Biochemist: An aspartate sits in a short loop between helices of our target, a ribbon-helix-helix (RHH) domain-containing protein from Pseudomonadota. What suits the surface around it?

The target is: MENRTARLTLLIDPAKKQIFEEICALHDLTPSQVVRQMIRDYVQQHGTPEQHARMPPNARLSTR

The starting antibody Fv is: VH: EVQLQQSGAELVKPGASVKLSCKASGYTFTKSAMHWVKQRPGRGLEWIGRIHPKEVVIKYNEKFKSKATLTVDKPSSTAYMQLSSLTSEDSAVYYCARSVTGDIIKLDYWGQGTTLTVSS VL: QAVVTQESALTTSPGETVTLTCRSSTGAVGDTYQVNWVQEKPDHLFTGLIGGATVRIPGVPARFSGSLIGNKAALTITGAQTEDEAIYFCALNGVFDTVFGGGTKLTVL

A model of the two together, with the target as the first chain:
């Protein structure tokens, strides 16, 4: 079950935010899609086996 | 009045190459990605790839990497797809479709399709 | 690569409510994908209906709505019309690929 009900908020430099959003659009992705993938990659790289087992089923991890 | 006008039907021989076109009008061509899609009877739709005209950012379906080449011509607001080493498996209707990206993605306007027949 | 599954065919009647579904072999569609619904009418007339899983594209009749239900995307036609007889595709746009479902042929009798 998809469960996008939690919020993570950060402040970032306005120019970096704009550049990030432009890059996302060039790749036909929303910023939210990209950030969610970054989170999945981080959890895979740094999580424990128990944390990995608790993750919802997911799509492919980024290769680089 | 967004329109995607595709080139006319093609009848070609096996082994040849063909270049299909999709002329966009009614919007700023460099602000939206263009997708290419293959349709064969009974096979549904297959995504070939997409190209964003601004920086010419391209993503291919792995299945089509050696078959299709996507390009654009910004001055004419036209997207192209070249299909190489044609076989009967390439006989299909091919579509271009616009994708508008923001908080969501909208795959909103489609071309009328170009029928490709590969026949000896 | 993900396999995207839709009902092959559904039959409804004018005035009825019908729901078409779209699921991915890789899990919940809404977590991974931007979901679009697209309508194909004769002769190869394709139009976008829904983007972002739930957002009606401008000009699309209000009877069409999109939702996420469990791990699936759904297209609901509330009060089906005879002109809604068509093939409906879901398109899943993800970080690694875009994948279309096999399409649902909707018959309105």
């Amino acid at each position: 079950m998809e469960n996008r009900t939690a919020r993570l908020t950060l402040l970032i430099d306005p120019a970096k935010k704009q550049i990030f959003e432009e890059i996302c659009a060039l790749h036909d992705l929303t910023p939210s899609q990209v950030v969610r993938q970054m989170i999945r990659d981080y959890v895979q790289q740094h999580g424990t086996p128990e944390q990995h087992a608790r993750m919802p089923p997911n799509a492919r991890l980024s290769t680089r | 009045e967004v329109q995607l006008q595709q080139s006319g039907a093609e009848l070609v021989k096996p082994g040849a190459s063909v270049k299909l076109s999709c002329k966009a009008s009614g919007y700023t061509f460099t602000k939206s990605a263009m997708h290419w899609v293959k349709q064969r009877p009974g096979r549904g739709l297959e995504w070939i790839g997409r190209i964003h005209p601004k920086e010419v950012v391209i993503k291919y379906n792995e299945k089509f990497k050696s078959k299709a080449t996507l390009t654009v011509d910004k001055p004419s607001s036209t997207a192209y797809m070249q299909l190489s080493s044609l076989t009967s498996e390439d006989s299909a209707v091919y579509y271009c479709a616009r994708s508008v990206t923001g908080d969501i993605i909208k795959l909103d306007y489609w071309g009328q399709g170009t029928t490709l027949t590969v026949s000896s | 690569q993900a396999v995207v599954t839709q009902e092959s065919a559904l039959t409804t009647s004018p005035g009825e409510t019908v729901t078409l579904t779209c699921r991915s072999s890789t899990g919940a569609v809404g977590d991974t994908y931007q979901v679009n619904w697209v309508q194909e009418k004769p002769d190869h007339l394709f139009t976008g209906l829904i983007g972002g899983a739930t957002v009606r594209i401008p000009g699309v009749p209000a009877r069409f709505s999109g939702s996420l239900i469990g791990n699936k995307a759904a297209l609901t036609i509330t009060g089906a019309q005879t002109e809604d007889e068509a093939i409906y595709f879901c398109a899943l746009n993800g970080v690694f690929d875009t994948v279309f479902g096999g399409g649902t042929k909707l018959t309105v009798l």

Structural biologist: All structures and binding effects here are computed predictions, not experimental findings. Numbering is sequential along each chain; binder residues carry VH or VL, and the rest are the target's. The starting design has no reliable pose.

Biochemist: What do VH D103->T and VL T26->R do?

Structural biologist: They are predicted to be neutral, so the start remains the running best. The threonine only grazes T30, and the arginine brushes N58 and R60.

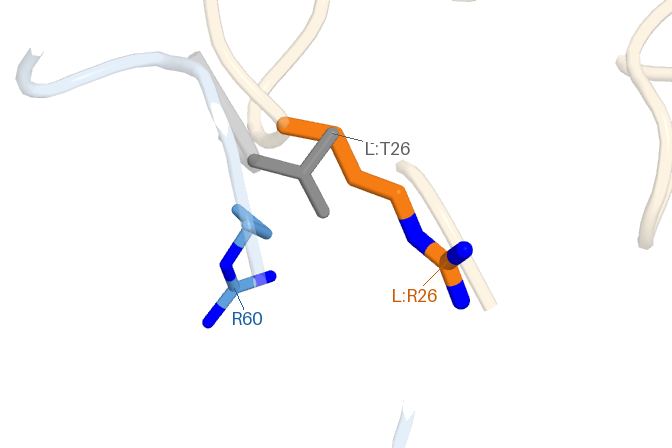
VL T26->R near target R60, with the old side chain gray, the new one orange and target residues blue. Dashes in these pictures mark polar contacts in a single prediction; some don't hold up in repeat predictions, and the text doesn't count them.

Biochemist: And VL G30->P with VL D31->Q?

Structural biologist: That pair is predicted to bind worse. Neither version is placed reliably, so contacts cannot say why.

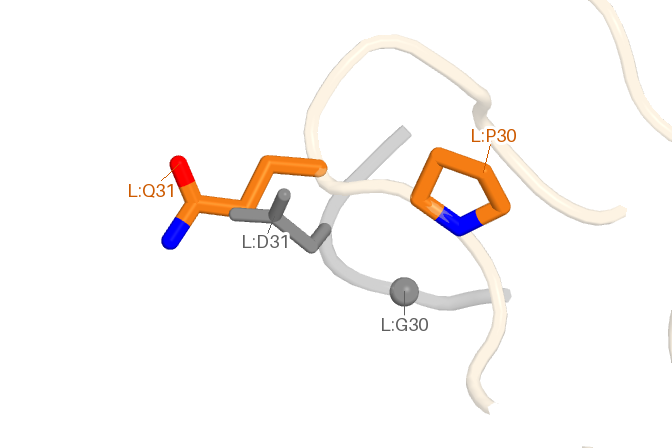
VL G30->P and VL D31->Q, with the old binder overlaid on the new pose.

Biochemist: What about VH E55->R, VH S99->D and VH T101->V?

Structural biologist: They are predicted to be deleterious, again without a dependable pose to interpret.

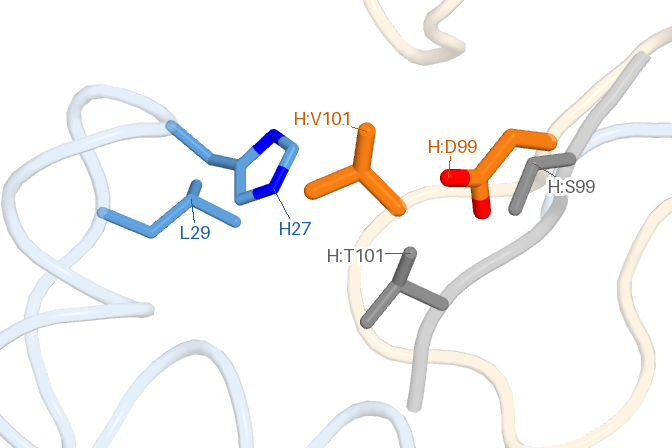
VH T101->V and VH S99->D near H27 and L29, with the old binder overlaid on the new pose.

Biochemist: Suppose VH T101->A comes with VL T32->V?

Structural biologist: This design is predicted to bind better and becomes the running best. A pose emerges, with the alanine against A25 and D28 and the valine against R60. Small nonpolar groups may fit better than threonine's hydroxyl, though either mutation could be responsible.

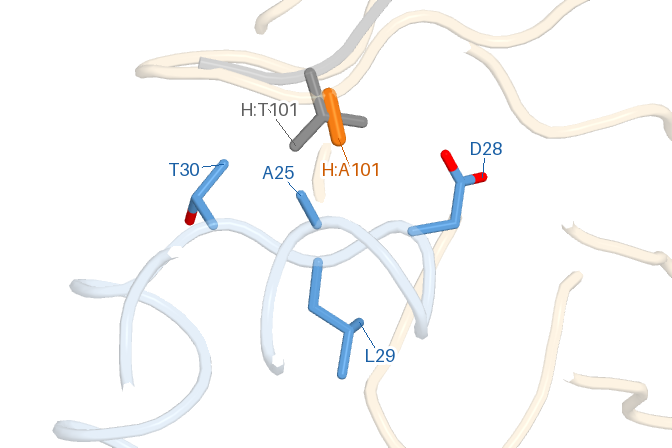
VH T101->A near A25, D28, L29 and T30.

Biochemist: From there, VL Q34->E and VL F96->Y?

Structural biologist: The Fv is predicted to bind more tightly, and both are kept. VL E34 still lies against T30 and Q33 but adds a hydrogen bond to T30. The tyrosine retains Q37, leaves R60, L61 and S62, and hydrogen-bonds to D41, which phenylalanine's ring cannot do. The VL T26 backbone also bonds to R40. Better polar pairing plausibly explains the gain.

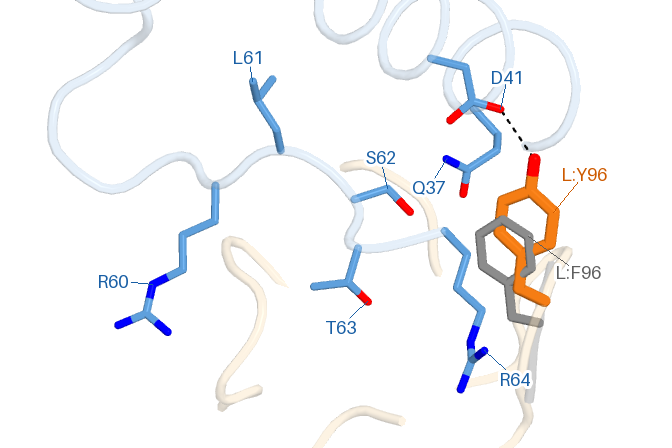
VL F96->Y with Q37, D41 and R60 through R64.

Biochemist: How about VH S99->I, VL G27->D and VL Y96->D?

Structural biologist: That step is predicted to be strongly deleterious, and the pose becomes uncertain. Isoleucine cannot reproduce the serine's hydrogen bond to D28, while VL D96 might repel D41.

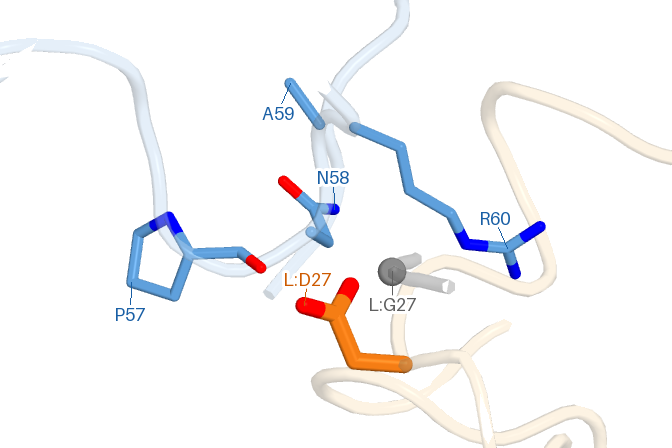
VL G27->D near P57, N58, A59 and R60.

Biochemist: Take VH R50->M, VH K54->T and VL Y96->L.

Structural biologist: The variant is predicted to bind more weakly. Methionine loses the arginine's hydrogen bond to the H27 backbone, and leucine trades Q37 and D41 for R64. Threonine still touches L26. New bonds elsewhere apparently fail to compensate.

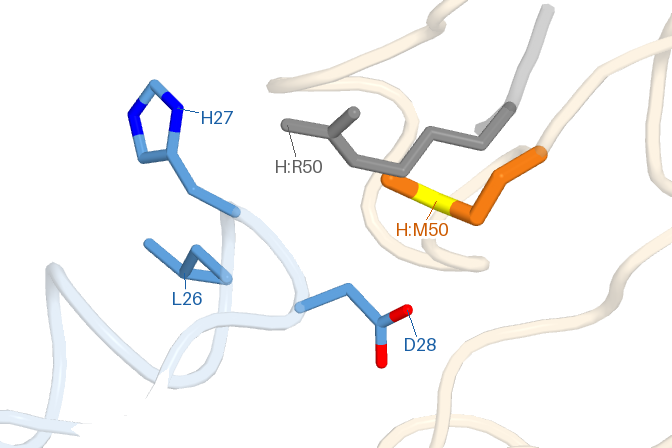
VH R50->M beside L26, H27 and D28.

Biochemist: What of VH K54->R, VL G30->E and VL Y96->R?

Structural biologist: This combination is predicted to bind far worse. VH R54 gains a salt bridge to E22, and VL E30 keeps the backbone bond to R4. However, VL R96 loses D41 and scarcely reaches Q37, while VH I105 leaves D28 and L29. Those losses may outweigh the new charge pair.

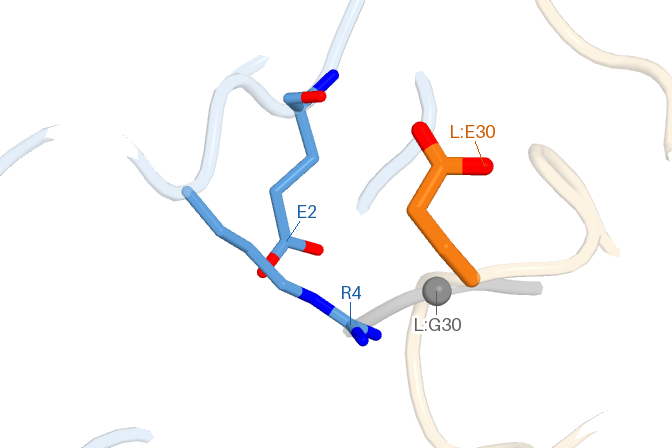
VL G30->E beside E2 and R4.

Biochemist: And VH S99->D, VL T26->D and VL D31->V?

Structural biologist: Much weaker binding is predicted, with no trustworthy pose. Valine cannot keep the VL D31 salt bridge to R40, and VH D99 would bring negative charge toward D28.

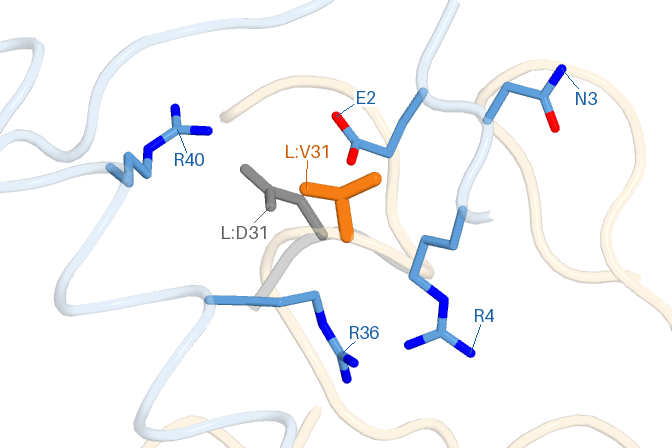
VL D31->V near E2, R4, R36 and R40, with the variant overlaid on the earlier pose.

Biochemist: What follows from VH I105->R, VL A28->S and VL D97->A?

Structural biologist: They are predicted to be beneficial and join the running best. Arginine replaces the isoleucine's packing along D28, L29 and T30 with a salt bridge to D28. VL S28 adds backbone-to-backbone bonds with P57 and A59. VL A97 meets hydrophobic L61, where the aspartate had no stable partner. Each could contribute.

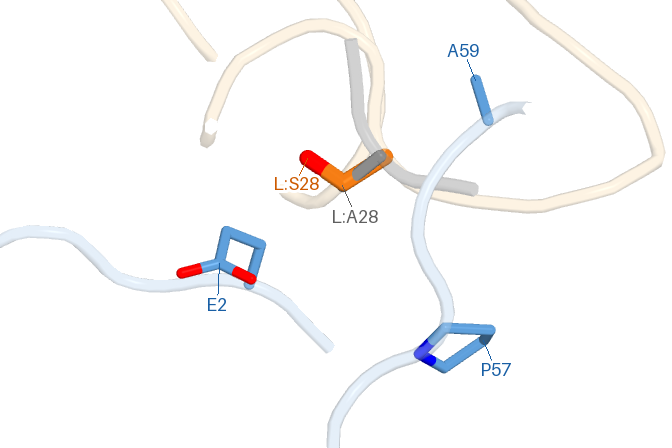
VL A28->S with E2, P57 and A59.

Biochemist: Now VL D31->G and VL Y96->F?

Structural biologist: The design is predicted to bind much more weakly, and its pose shifts. Glycine gives up salt bridges to R36 and R40; phenylalanine keeps Q37 but loses the D41 bond. Both remove polar groups that probably anchor the light chain.

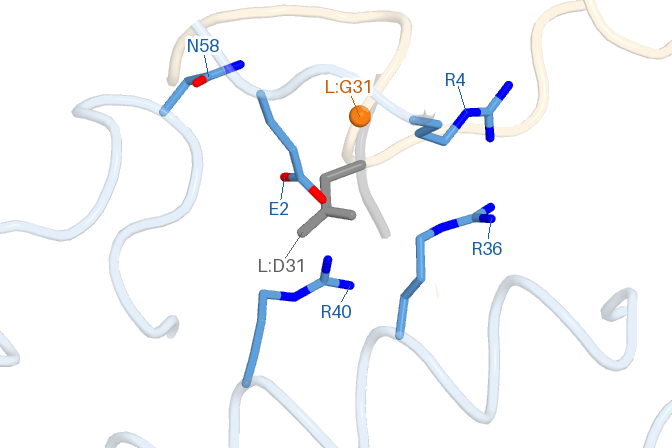
VL D31->G among E2, R4, R36, R40 and N58.

Biochemist: Consider VL L92->F, VL N93->D and VL G94->R.

Structural biologist: These are predicted to be severely deleterious, leaving no reliable placement. In the running best, VL L92 touches L61 and VL N93 bonds to the D28 backbone. Aspartate lacks asparagine's hydrogen-bond donor, and the larger neighbours may crowd the loop.

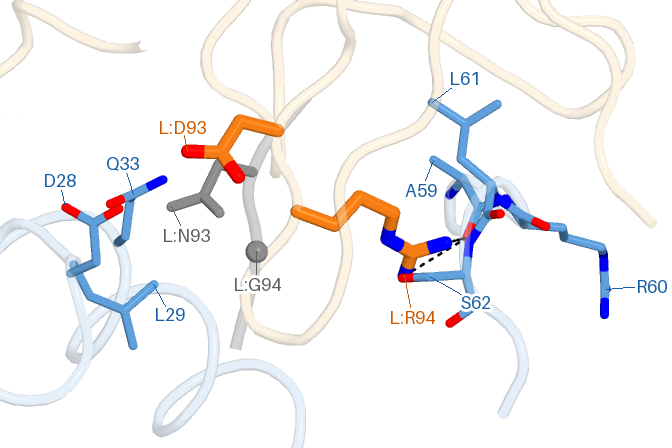
VL G94->R and VL N93->D near D28, L29, Q33 and L61.

Biochemist: How do VH A101->V and VL S28->R fare?

Structural biologist: The pair is predicted to bind worse. Valine adds contacts with A25 and T30; arginine keeps the backbone bonds and swaps E2 for N3 and P56. VL Y33 loses its hydrogen bond to N58, but VL D31 gains one, so contacts offer no clear explanation.

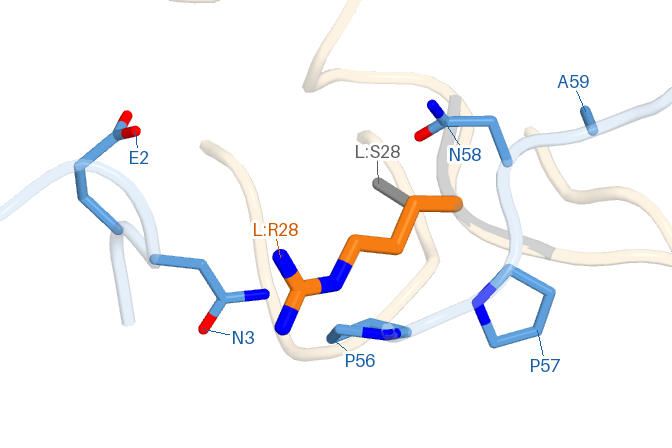
VL S28->R near E2, N3 and P56 through A59.

Biochemist: And VL S28->G with VL Y96->R?

Structural biologist: Weaker binding is predicted. Glycine loses the backbone pairing with P57 and A59, perhaps through added flexibility, and arginine holds neither Q37 nor D41.

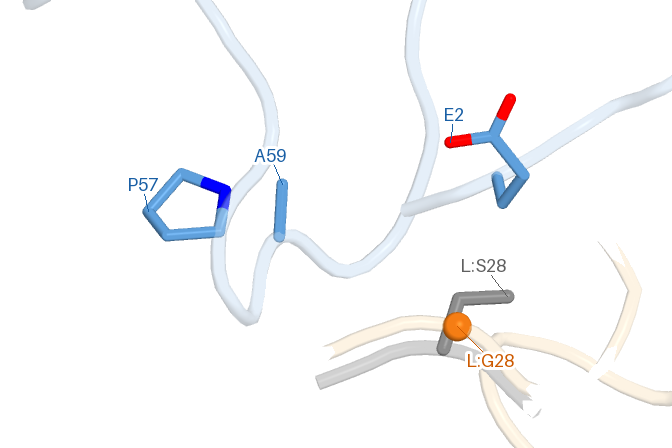
VL S28->G with E2, P57 and A59.

Biochemist: What about VH R105->N, VL N93->L and VL G94->D?

Structural biologist: That Fv is predicted to bind far worse. The D28 salt bridge gives way to a hydrogen bond with its backbone, and VL L93 loses the asparagine's bonds to D28 and Q33. VL D94 bonds to the L61 backbone, seemingly too little compensation.

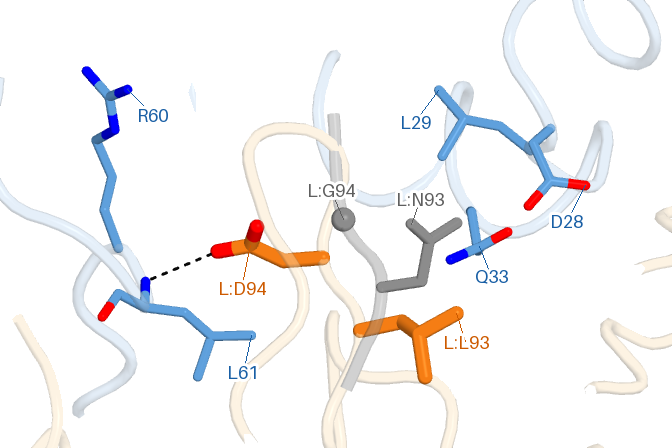
VL G94->D and VL N93->L near D28, Q33 and L61.

Biochemist: Suppose the mutations are VH G102->L and VL G27->S?

Structural biologist: They are predicted to be highly deleterious. Both positions only skim the target before and after, but light-chain contacts with A59, R60 and L61 are lost elsewhere. The glycines may permit loop shapes that other residues resist.

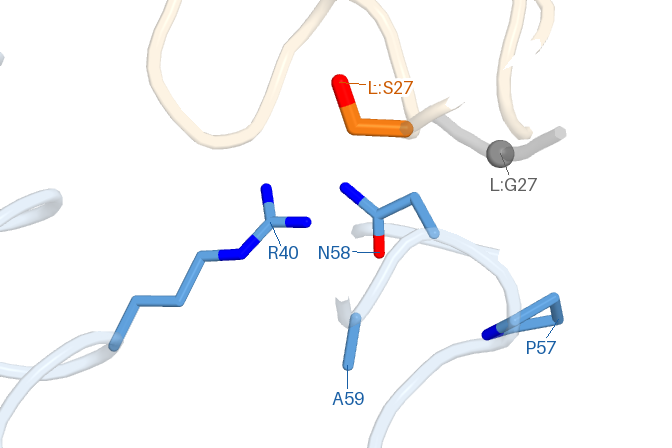
VL G27->S near R40, P57, N58 and A59.

Biochemist: And VH A101->P with VH G102->Y?

Structural biologist: Far weaker binding is predicted, and no clear pose remains. Rigid proline and bulky tyrosine might distort the loop that sets the alanine against D28 and L29.

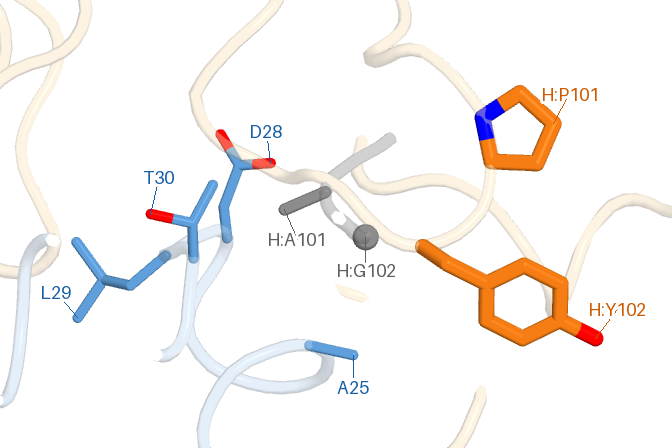
VH A101->P and VH G102->Y near A25, D28, L29 and T30, with the variant overlaid on the earlier pose.

Biochemist: What do VL T26->Q and VL Y33->R give?

Structural biologist: This variant is predicted to bind much worse. Glutamine loses the threonine's hold on R60. Arginine merely brushes Q33, whereas tyrosine lies against N58, A59 and L61 and hydrogen-bonds to the first two. The grip on that segment probably loosens.

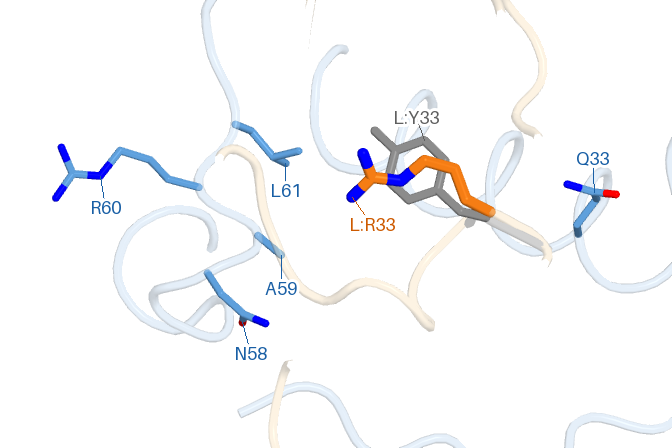
VL Y33->R near Q33 and N58 through L61.

Biochemist: Which design comes out best overall?

Structural biologist: The one combining VH T101->A, VH I105->R, VL A28->S, VL T32->V, VL Q34->E, VL F96->Y and VL D97->A. It is predicted to bind far better than the start, with a confidently modelled interface.

Its sequence is: VH: EVQLQQSGAELVKPGASVKLSCKASGYTFTKSAMHWVKQRPGRGLEWIGRIHPKEVVIKYNEKFKSKATLTVDKPSSTAYMQLSSLTSEDSAVYYCARSVAGDIRKLDYWGQGTTLTVSS VL: QAVVTQESALTTSPGETVTLTCRSSTGSVGDVYEVNWVQEKPDHLFTGLIGGATVRIPGVPARFSGSLIGNKAALTITGAQTEDEAIYFCALNGVYATVFGGGTKLTVL

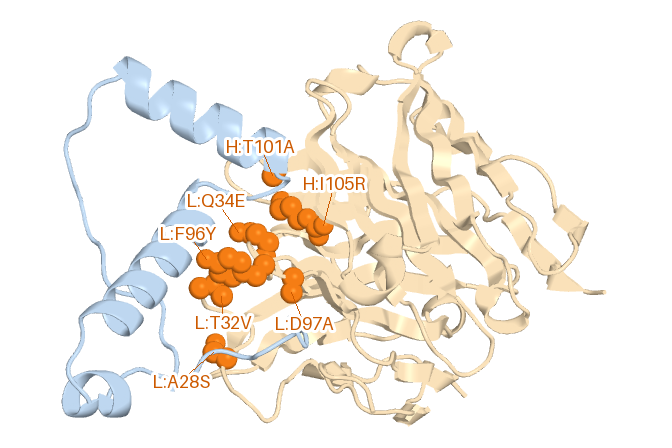
The final complex, target pale blue and binder pale orange, with side chains that differ from the start as orange spheres.

Biochemist: So what does this target want from a binder?

Structural biologist: The predictions favor hydrogen-bond donors and positive charge around the loop aspartate, D28, supplied by VH H35, VH S99, VH R105 and VL N93, with VH R50 and small VH A101 alongside. Along the following helix, they favor acidic VL E34 at T30, acidic VL D31 facing R36 and R40, compact nonpolar VL V32, and VL Y96 spanning Q37 and D41. Toward the target's tail, VL S28 and VL T26 bond to the backbone, while aromatic VL Y33 and nonpolar VL L92 and VL A97 surround L61.

Because mutations come in groups, individual roles remain inferences. Still, the predictions argue against placing acids near D28, replacing VL D31, VL Y33 or VL Y96, and enlarging VH G102, VL G27, VL G30 or VL G94.